Client: The target is a fimbrial-type adhesion domain-containing protein from the Burkholderia cepacia complex.

Target sequence: MNVYATLSDVANQANEGTILSALPGSTSRGIGLQIYRQGSETPLHFGPDSAVKGNKNQWLAGTVTDASLSIPLVARYVKTAETFTPGSLDAGATFTFSYQ

Starting antibody Fv, numbered sequentially along each chain: VH: QVQLQQSDAELVKPGASVKISCKASGYISTSSNMHWVKQKPEQGLEWIGYIAISLGYTKYNEKFKGKATLTADKSSSTAYMQLNSLTSEDSAVYFCKMGGYAYWGQGTTLTVSS VL: DIVMTQSQKFMSTSLGNRVSVTCKASQNVRDRLAWFQQKPGQSPKTLIYSASSRHSGVPDRFTGSGSGTDFTLTINNVQSEDLAEYFCQQDYTGPPTFGGGTKLEIK

Backbone model:
């Protein structure tokens, strides 16, 4: 059984790009977060908060042939177009799984 | 399968508060946002807000700020909506939903009667 | 807020016919448009998401089309169990908003 996943930007569920929106209370500017699968050079795209089969930017997370499924991810900072202002950056994403 | 089980119907007096629960069960219960929707006869459906259960982050429809408070218990996969200062305008059926558009609770009827 | 308009409040048809339920958004919502079916006394059920994608278990006779501001739910070969109210919803910007609904009656 294949497990598919979609990441949704908690602060902006319409975000289908690769950079998470800052949550309220963040003080930094000009910096954002991208999420990568471990070993990938391409950041994941966010999609709608939906478990439907074929949801936008849904990706194969793995196959349930093992006792458990590990989904290693890496978060990286990225410079955005805004002038950089040091500070805190708070952001979040949720997973939605589809079993296919 | 994900199933959403809501708490039972409530009959309450104006000015009181009520807390409606929505328990998620199934394979994906802790990693999704829980949304809340109000339905009144003849007035249609209104989105109240959501809570990201694992993070506790909430986002509200401006219309419901101060009226509704969303909380969650991650360990039990249960979301809660508290409605304050109840009036007859709050009489409605309230739904939770999860996985975007995929899973709806059975609805909780709230009747506010003097 | 984005206003979602379903101009037909009631529609009447016969078994086997084709009907189209329309939904107009007050501004561009891309394809962030869903369709729900609600039978009396029941919770809504999702039919279509992302304007044209059928939810799991939804019969092929339900199709969604459109993008931007004009959207259509088409029900082919209408069956007796299709007696329901149909709502559109956008979740592109601002609070998600719903259309006023279209009640489908079967003669």
């Amino acid at each position: 059984m294949n497990v598919y996943a979609t990441l949704s930007d908690v602060a902006n569920q319409a975000n289908e790009g690769t950079i998470l929106s800052a949550l309220p209370g963040s003080t930094s500017r000009g910096i954002g977060l991208q999420i990568y699968r471990q070993g990938s050079e391409t950041p994941l795209h966010f999609g709608p908060d939906s478990a439907v089969k074929g949801n936008k930017n849904q990706w194969l997370a793995g196959t349930v042939t093992d006792a458990s499924l590990s989904i290693p991810l890496v978060a990286r900072y990225v410079k955005t177009a805004e002038t950089f202002t040091p500070g805190s950056l708070d952001a979040g994403a949720t997973f939605t799984f589809s079993y296919q | 399968q994900v199933q959403l089980q809501q708490s039972d119907a409530e009959l309450v007096k104006p000015g009181a508060s009520v807390k409606i629960s929505c328990k998620a069960s199934g394979y994906i219960s802790t990693s999704s946002n829980m949304h809340w929707v109000k339905q009144k006869p003849e007035q249609g459906l209104e989105w109240i807000g959501y809570i990201a259960i694992s993070l506790g982050y909430t986002k509200y429809n401006e219309k419901f700020k101060g009226k509704a408070t969303l909380t969650a218990d991650k360990s039990s996969s249960t979301a809660y909506m508290q409605l304050n200062s109840l009036t007859s305008e709050d009489s409605a059926v309230y739904f939770c939903k999860m996985g975007g558009y995929a899973y709806w609770g059975q609805g909780t009827t709230l009747t506010v009667s003097s | 807020d984005i206003v979602m308009t379903q101009s037909q409040k009631f529609m009447s048809t016969s078994l086997g016919n084709r009907v189209s339920v329309t939904c107009k958004a007050s501004q561009n919502v891309r394809d962030r448009l869903a369709w729900f079916q609600q039978k009396p006394g029941q919770s809504p059920k999702t039919l279509i998401y992302s304007a044209s994608s059928r939810h799991s278990g939804v019969p092929d006779r339900f199709t969604g089309s459109g993008s931007g501001t004009d959207f259509t739910l088409t029900i082919n070969n209408v069956q007796s169990e299709d007696l329901a109210e149909y709502f559109c919803q956008q979740d592109y910007t601002g609070p998600p908003t719903f259309g006023g609904g279209t009640k489908l009656e079967i003669k």

Consultant: Every structure and binding outcome here comes from computation, with nothing measured.

Client: What happens in the first round, with heavy-chain Tyr57Lys and Gly99Pro?

Consultant: These sit in CDR-H2 and CDR-H3. The starting design has no dependable placement on the target, so neither has known contacts. Together they are predicted to diminish binding. The placement stays uncertain, which leaves no structural explanation, and we keep the start as the working design.

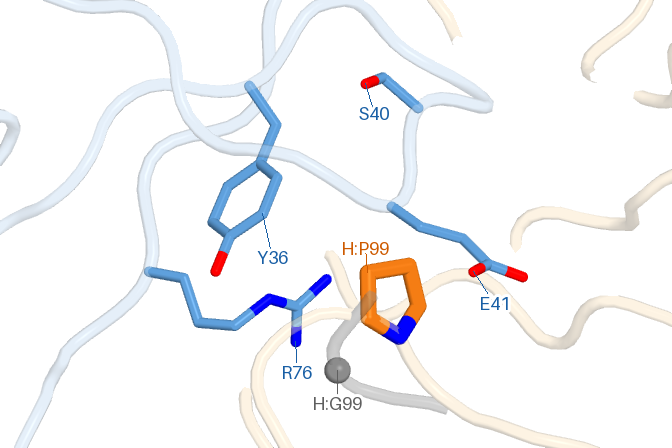
Heavy-chain Gly99Pro, the old binder overlaid on the new pose, with the old side chain gray, the new one orange and target Tyr36, Ser40, Glu41 and Arg76 blue. Only one of the repeated predictions is pictured each time, with dashes for its possible hydrogen bonds; the text follows the consensus of the predictions, so the two can differ.

Client: What about heavy-chain Gly100Asn with Ala102Asp?

Consultant: Both are in CDR-H3, again with no contacts to go on. Predicted binding is stronger, and this becomes the working design. The antibody now settles into a definite pose. Asn100 rests against target Asp49, their backbones hydrogen-bonded, while Asp102 lies against target Ser50 and Ala51, bonding to the serine and to the alanine's backbone. The polar pair probably anchors CDR-H3 to this target loop, though this round cannot divide the credit.

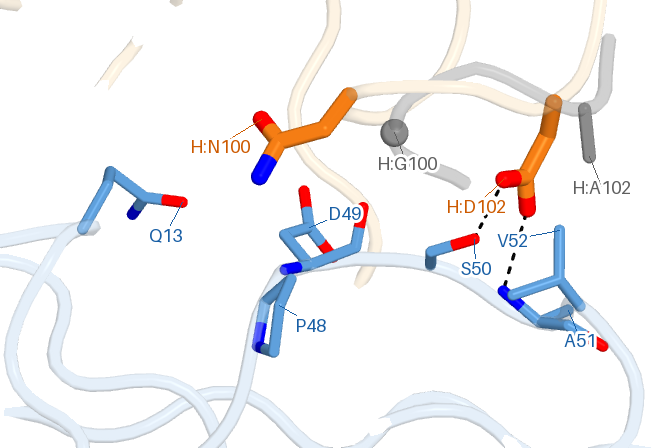
Heavy-chain Gly100Asn and Ala102Asp with target Gln13 and the Pro48 to Val52 stretch.

Client: And heavy-chain Gly99Asp with light-chain Asp31Glu?

Consultant: Gly99 grazes target Asp49. Asp31, in CDR-L1, forms a salt bridge with target Lys56 and sits near the like-charged target Glu16. The pair is predicted to diminish binding sharply, and the pose becomes unreliable. A new carboxylate beside Asp49 may be repelled, or the longer glutamate may approach Glu16 too closely.

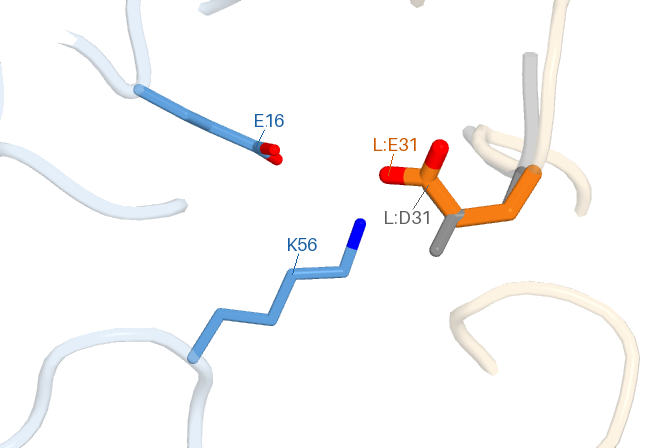
Light-chain Asp31Glu overlaid on the earlier pose, with target Glu16 and Lys56.

Client: How does heavy-chain Asp102Asn do by itself?

Consultant: Asp102 holds those hydrogen bonds to target Ser50 and the Ala51 backbone. With asparagine, predicted binding is weaker and the placement is in doubt. The shape is almost the same, but the charge is gone and an acceptor oxygen becomes a donor group. That suggests the target loop prefers a carboxylate to receive its hydrogen bonds.

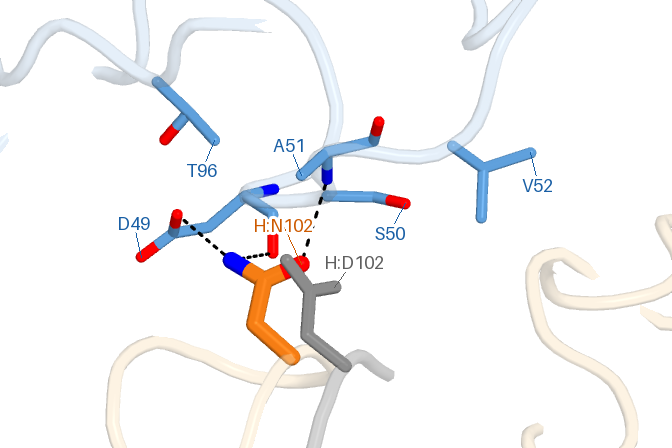
Heavy-chain Asp102Asn with target Asp49, Ser50, Ala51, Val52 and Thr96.

Client: What of light-chain Tyr49Lys and Asp91Tyr?

Consultant: Tyr49, a framework residue, leans on target Val52 and hydrogen-bonds to the backbone of target Lys53. Asp91, in CDR-L3, just brushes target Ala14. Predicted binding is much weaker, with no settled pose. Lysine may be a poor substitute for a ring against valine, especially next to a target lysine, but the bulk added at 91 could also be responsible.

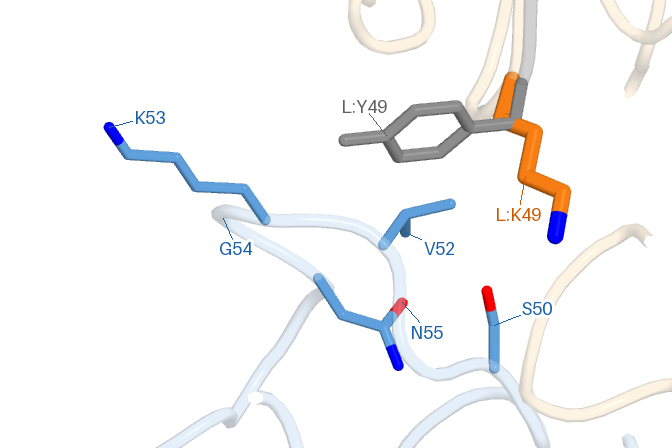
Light-chain Tyr49Lys overlaid on the earlier pose, with target Ser50, Val52, Lys53, Gly54 and Asn55.

Client: Suppose the only edit is heavy-chain Gly99Ser?

Consultant: The glycine makes only glancing contact with target Asp49. Serine is predicted to diminish binding greatly, leaving no trustworthy pose. Since such a small side chain is enough to do this, I infer that there is no room here, or that CDR-H3 needs a backbone shape that glycine adopts most easily.

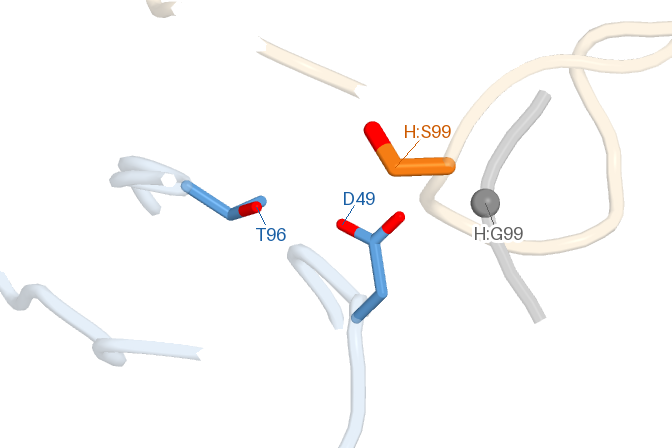
Heavy-chain Gly99Ser with target Asp49 and Thr96.

Client: And light-chain Tyr92Trp?

Consultant: This CDR-L3 tyrosine skims target Ala14. Predicted binding is essentially unchanged, so the working design keeps tyrosine. Tryptophan does sit more fully against Ala14, but an alanine offers little surface to bury, which may be why the larger ring gains nothing.

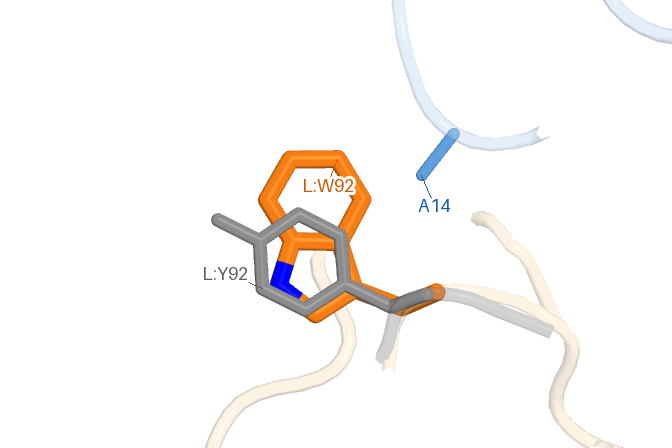
Light-chain Tyr92Trp with target Ala14.

Client: What comes of heavy-chain Ser31Asn with Asn33Gly?

Consultant: Both are in CDR-H1. Ser31 hydrogen-bonds to the backbone of Phe95 in a target strand. Asn33 bonds to target Gln13 and Asp49 and rests against the latter. Predicted binding is far weaker, and the antibody loses its defined position. Glycine cannot make side-chain hydrogen bonds, and asparagine may be too long to fit against the strand, so either edit could be the cause.

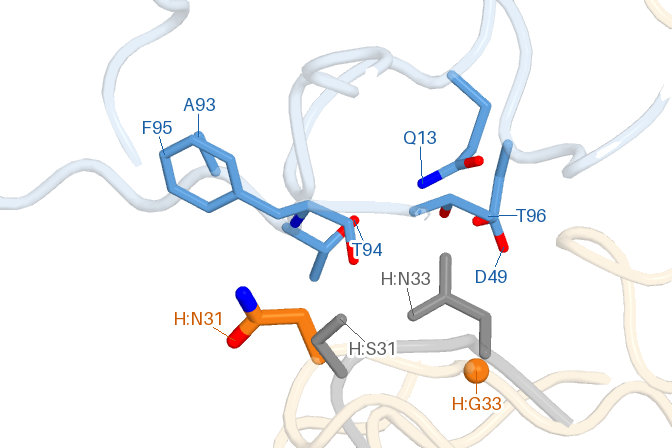
Heavy-chain Ser31Asn and Asn33Gly overlaid on the earlier pose, with target Gln13, Asp49 and Ala93 to Thr96.

Client: How about heavy-chain Gly99Phe with light-chain Asp91Asn?

Consultant: The old residues lightly touch target Asp49 and Ala14, respectively. These edits are predicted to diminish binding severely, and no reliable pose emerges. Phenylalanine is a plausible culprit given the serine result, although the lost charge at light-chain 91 may contribute.

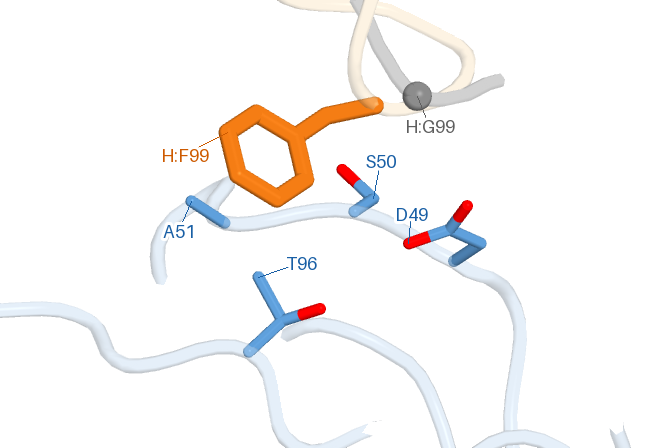
Heavy-chain Gly99Phe with target Asp49, Ser50, Ala51 and Thr96.

Client: And heavy-chain Asn33His with Asp102Leu?

Consultant: Asn33 links target Gln13 and Asp49, and Asp102 holds target Ser50 and Ala51. Predicted binding is much weaker, with the placement unresolved. Leucine's side chain cannot accept the hydrogen bonds that aspartate does, and histidine's ring may crowd the polar site at 33.

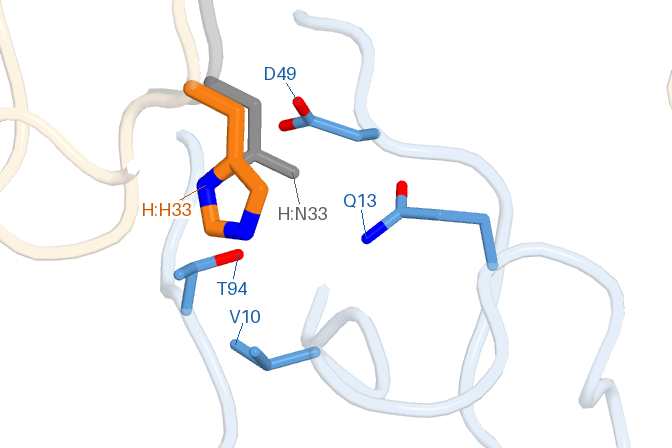
Heavy-chain Asn33His overlaid on the earlier pose, with target Val10, Gln13, Asp49 and Thr94.

Client: What does heavy-chain Tyr57Asp do?

Consultant: In the working design, this CDR-H2 ring lies against target Val10 and Leu23. Aspartate is predicted to diminish binding substantially, and the pose is no longer credible. Those partners are hydrophobic, so a short, charged side chain probably leaves them uncovered and is itself costly to bury.

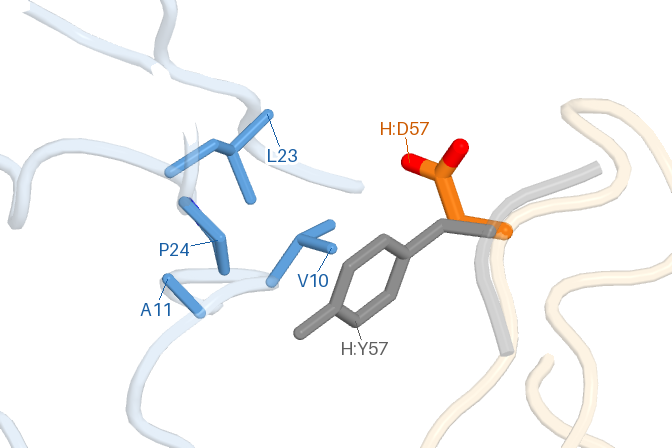
Heavy-chain Tyr57Asp overlaid on the earlier pose, with target Val10, Ala11, Leu23 and Pro24.

Client: What about heavy-chain Asn33Ser?

Consultant: This is the asparagine that hydrogen-bonds to target Gln13 and Asp49. Serine is predicted to boost binding greatly, and it enters the working design. It keeps both partners and adds a bond from its own backbone to Asp49. Heavy-chain His35 and Asn100 also gain hydrogen bonds to Gln13. A smaller residue that can still bond seems to let its neighbors close in. That fits the earlier variants, since glycine lacks the hydroxyl and histidine is larger, though neither was tried alone.

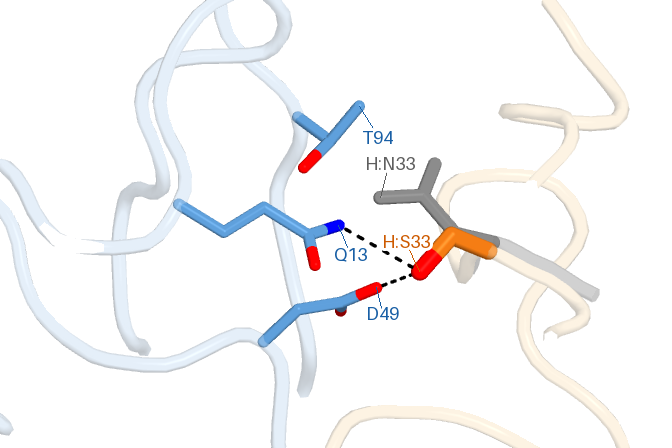
Heavy-chain Asn33Ser with target Gln13, Asp49 and Thr94.

Client: And heavy-chain Ser54Ala?

Consultant: Ser54, in CDR-H2, has no consistent contact with the target. With alanine, predicted binding is far weaker and the pose turns uncertain. The contacts don't explain this. The hydroxyl might support the loop's own shape, but that is a guess.

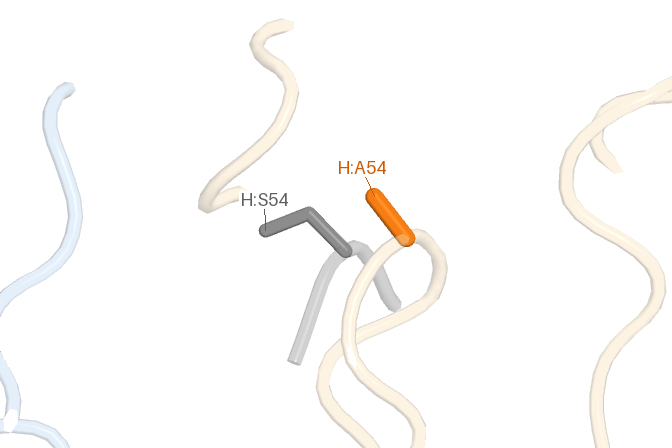
Heavy-chain Ser54Ala overlaid on the earlier pose, with no target residue near enough to draw.

Client: What follows from heavy-chain Asn100Pro with Asp102Ala?

Consultant: Asn100 now hydrogen-bonds to target Gln13 and the backbone of target Asp49, while Asp102 bonds to target Ser50 and the Ala51 backbone. The pair is predicted to diminish binding drastically, with no convincing placement. Proline has no backbone NH and restricts the loop, and neither new side chain can hydrogen-bond. Together they probably undo the CDR-H3 anchor.

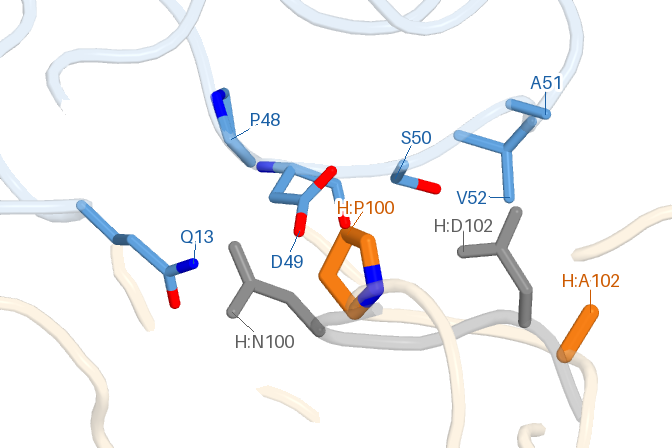
Heavy-chain Asn100Pro and Asp102Ala overlaid on the earlier pose, with target Gln13 and Pro48 to Val52.

Client: How do heavy-chain Tyr50Lys and Ile53Pro fare?

Consultant: Both are in CDR-H2. Tyr50 hydrogen-bonds to the backbone of target Val10 and rests on target Gln13, while Ile53 has no lasting target contact. Predicted binding is stronger, so both join the working design. Lys50 keeps the Val10 bond without the packing on Gln13, and Pro53 also stays clear of the target.

The surrounding contacts shift. Heavy-chain Ser31 gains a backbone-to-backbone bond with target Phe95, heavy-chain Leu55 meets target Gly92, and light-chain Tyr92 settles on target Ala14. Meanwhile heavy-chain Ser33 and His35 lose their bonds to Gln13, and heavy-chain Tyr57 leaves target Ala11. A slimmer side chain at 50 or a stiffer loop may seat the antibody better, but the two effects cannot be separated.

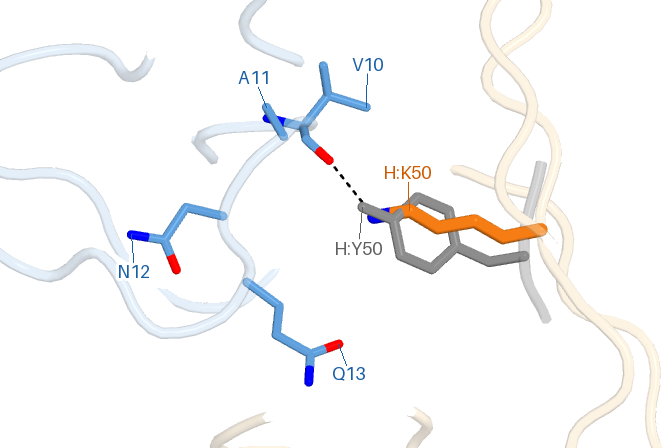
Heavy-chain Tyr50Lys with target Val10, Ala11, Asn12 and Gln13.

Client: And heavy-chain Ser29Asp with Tyr101Asn?

Consultant: Ser29, in CDR-H1, grazes target Phe97. Tyr101, in CDR-H3, lies across target Pro48, Ser50 and Val52. Predicted binding is much weaker. Asp29 presses against Phe97, while Asn101 only brushes target Asp49, Ser50 and Val52.

New hydrogen bonds join heavy-chain His35 to Asp49, heavy-chain Tyr57 to the target Val10 backbone, and the light-chain Asp91 backbone to target Gln13. However, the heavy chain loses the Ser33 backbone bond to Asp49, the Lys50 bond to Val10 and the Asn100 packing on Asp49. Removing the ring likely loosens the fit, and a charge against phenylalanine may add to the cost.

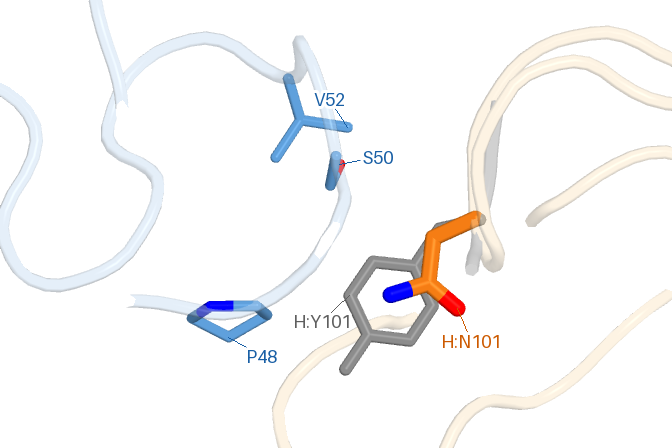
Heavy-chain Tyr101Asn with target Pro48, Ser50 and Val52.

Client: Which design comes out best overall?

Consultant: The working design carrying heavy-chain Asn33Ser, Tyr50Lys, Ile53Pro, Gly100Asn and Ala102Asp, with the light chain unchanged. Its predicted binding is far stronger than the start's, and its interface is modelled with confidence.

Final sequence: VH: QVQLQQSDAELVKPGASVKISCKASGYISTSSSMHWVKQKPEQGLEWIGKIAPSLGYTKYNEKFKGKATLTADKSSSTAYMQLNSLTSEDSAVYFCKMGNYDYWGQGTTLTVSS VL: DIVMTQSQKFMSTSLGNRVSVTCKASQNVRDRLAWFQQKPGQSPKTLIYSASSRHSGVPDRFTGSGSGTDFTLTINNVQSEDLAEYFCQQDYTGPPTFGGGTKLEIK

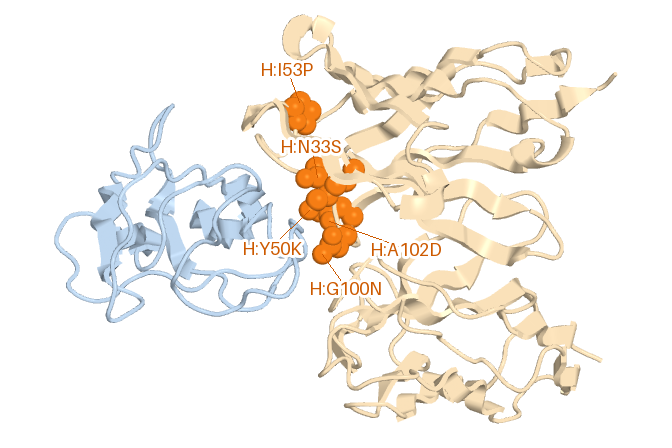
The final complex, with the target pale blue, the binder pale orange and the side chains that differ from the start as orange spheres.

Client: So what does this target want from a binder?

Consultant: The predictions favor a close, polar grip on the target loop from Pro48 to Val52. On the heavy chain, that means a small hydrogen-bonding serine at 33 and asparagine at 100 for Asp49, plus a carboxylate at 102 for Ser50 and Ala51.

Aromatic rings cover the nonpolar patches: heavy-chain Tyr101 on Pro48 and Val52, heavy-chain Tyr57 on Val10 and Leu23, and light-chain Tyr49 on Val52. Heavy-chain Ser31 bonds to the target strand at Phe95, and heavy-chain Lys50, favored together with Pro53, reaches the Val10 backbone. Light-chain Asp31 and Arg32 complement the charges of target Lys56 and Glu16, though neither is tested alone.

The predictions argue against adding a side chain at heavy-chain Gly99, removing the charge at heavy-chain 102, or trading those rings for charged or small polar residues. They also favor keeping heavy-chain Ser54, even though it has no regular contact with the target.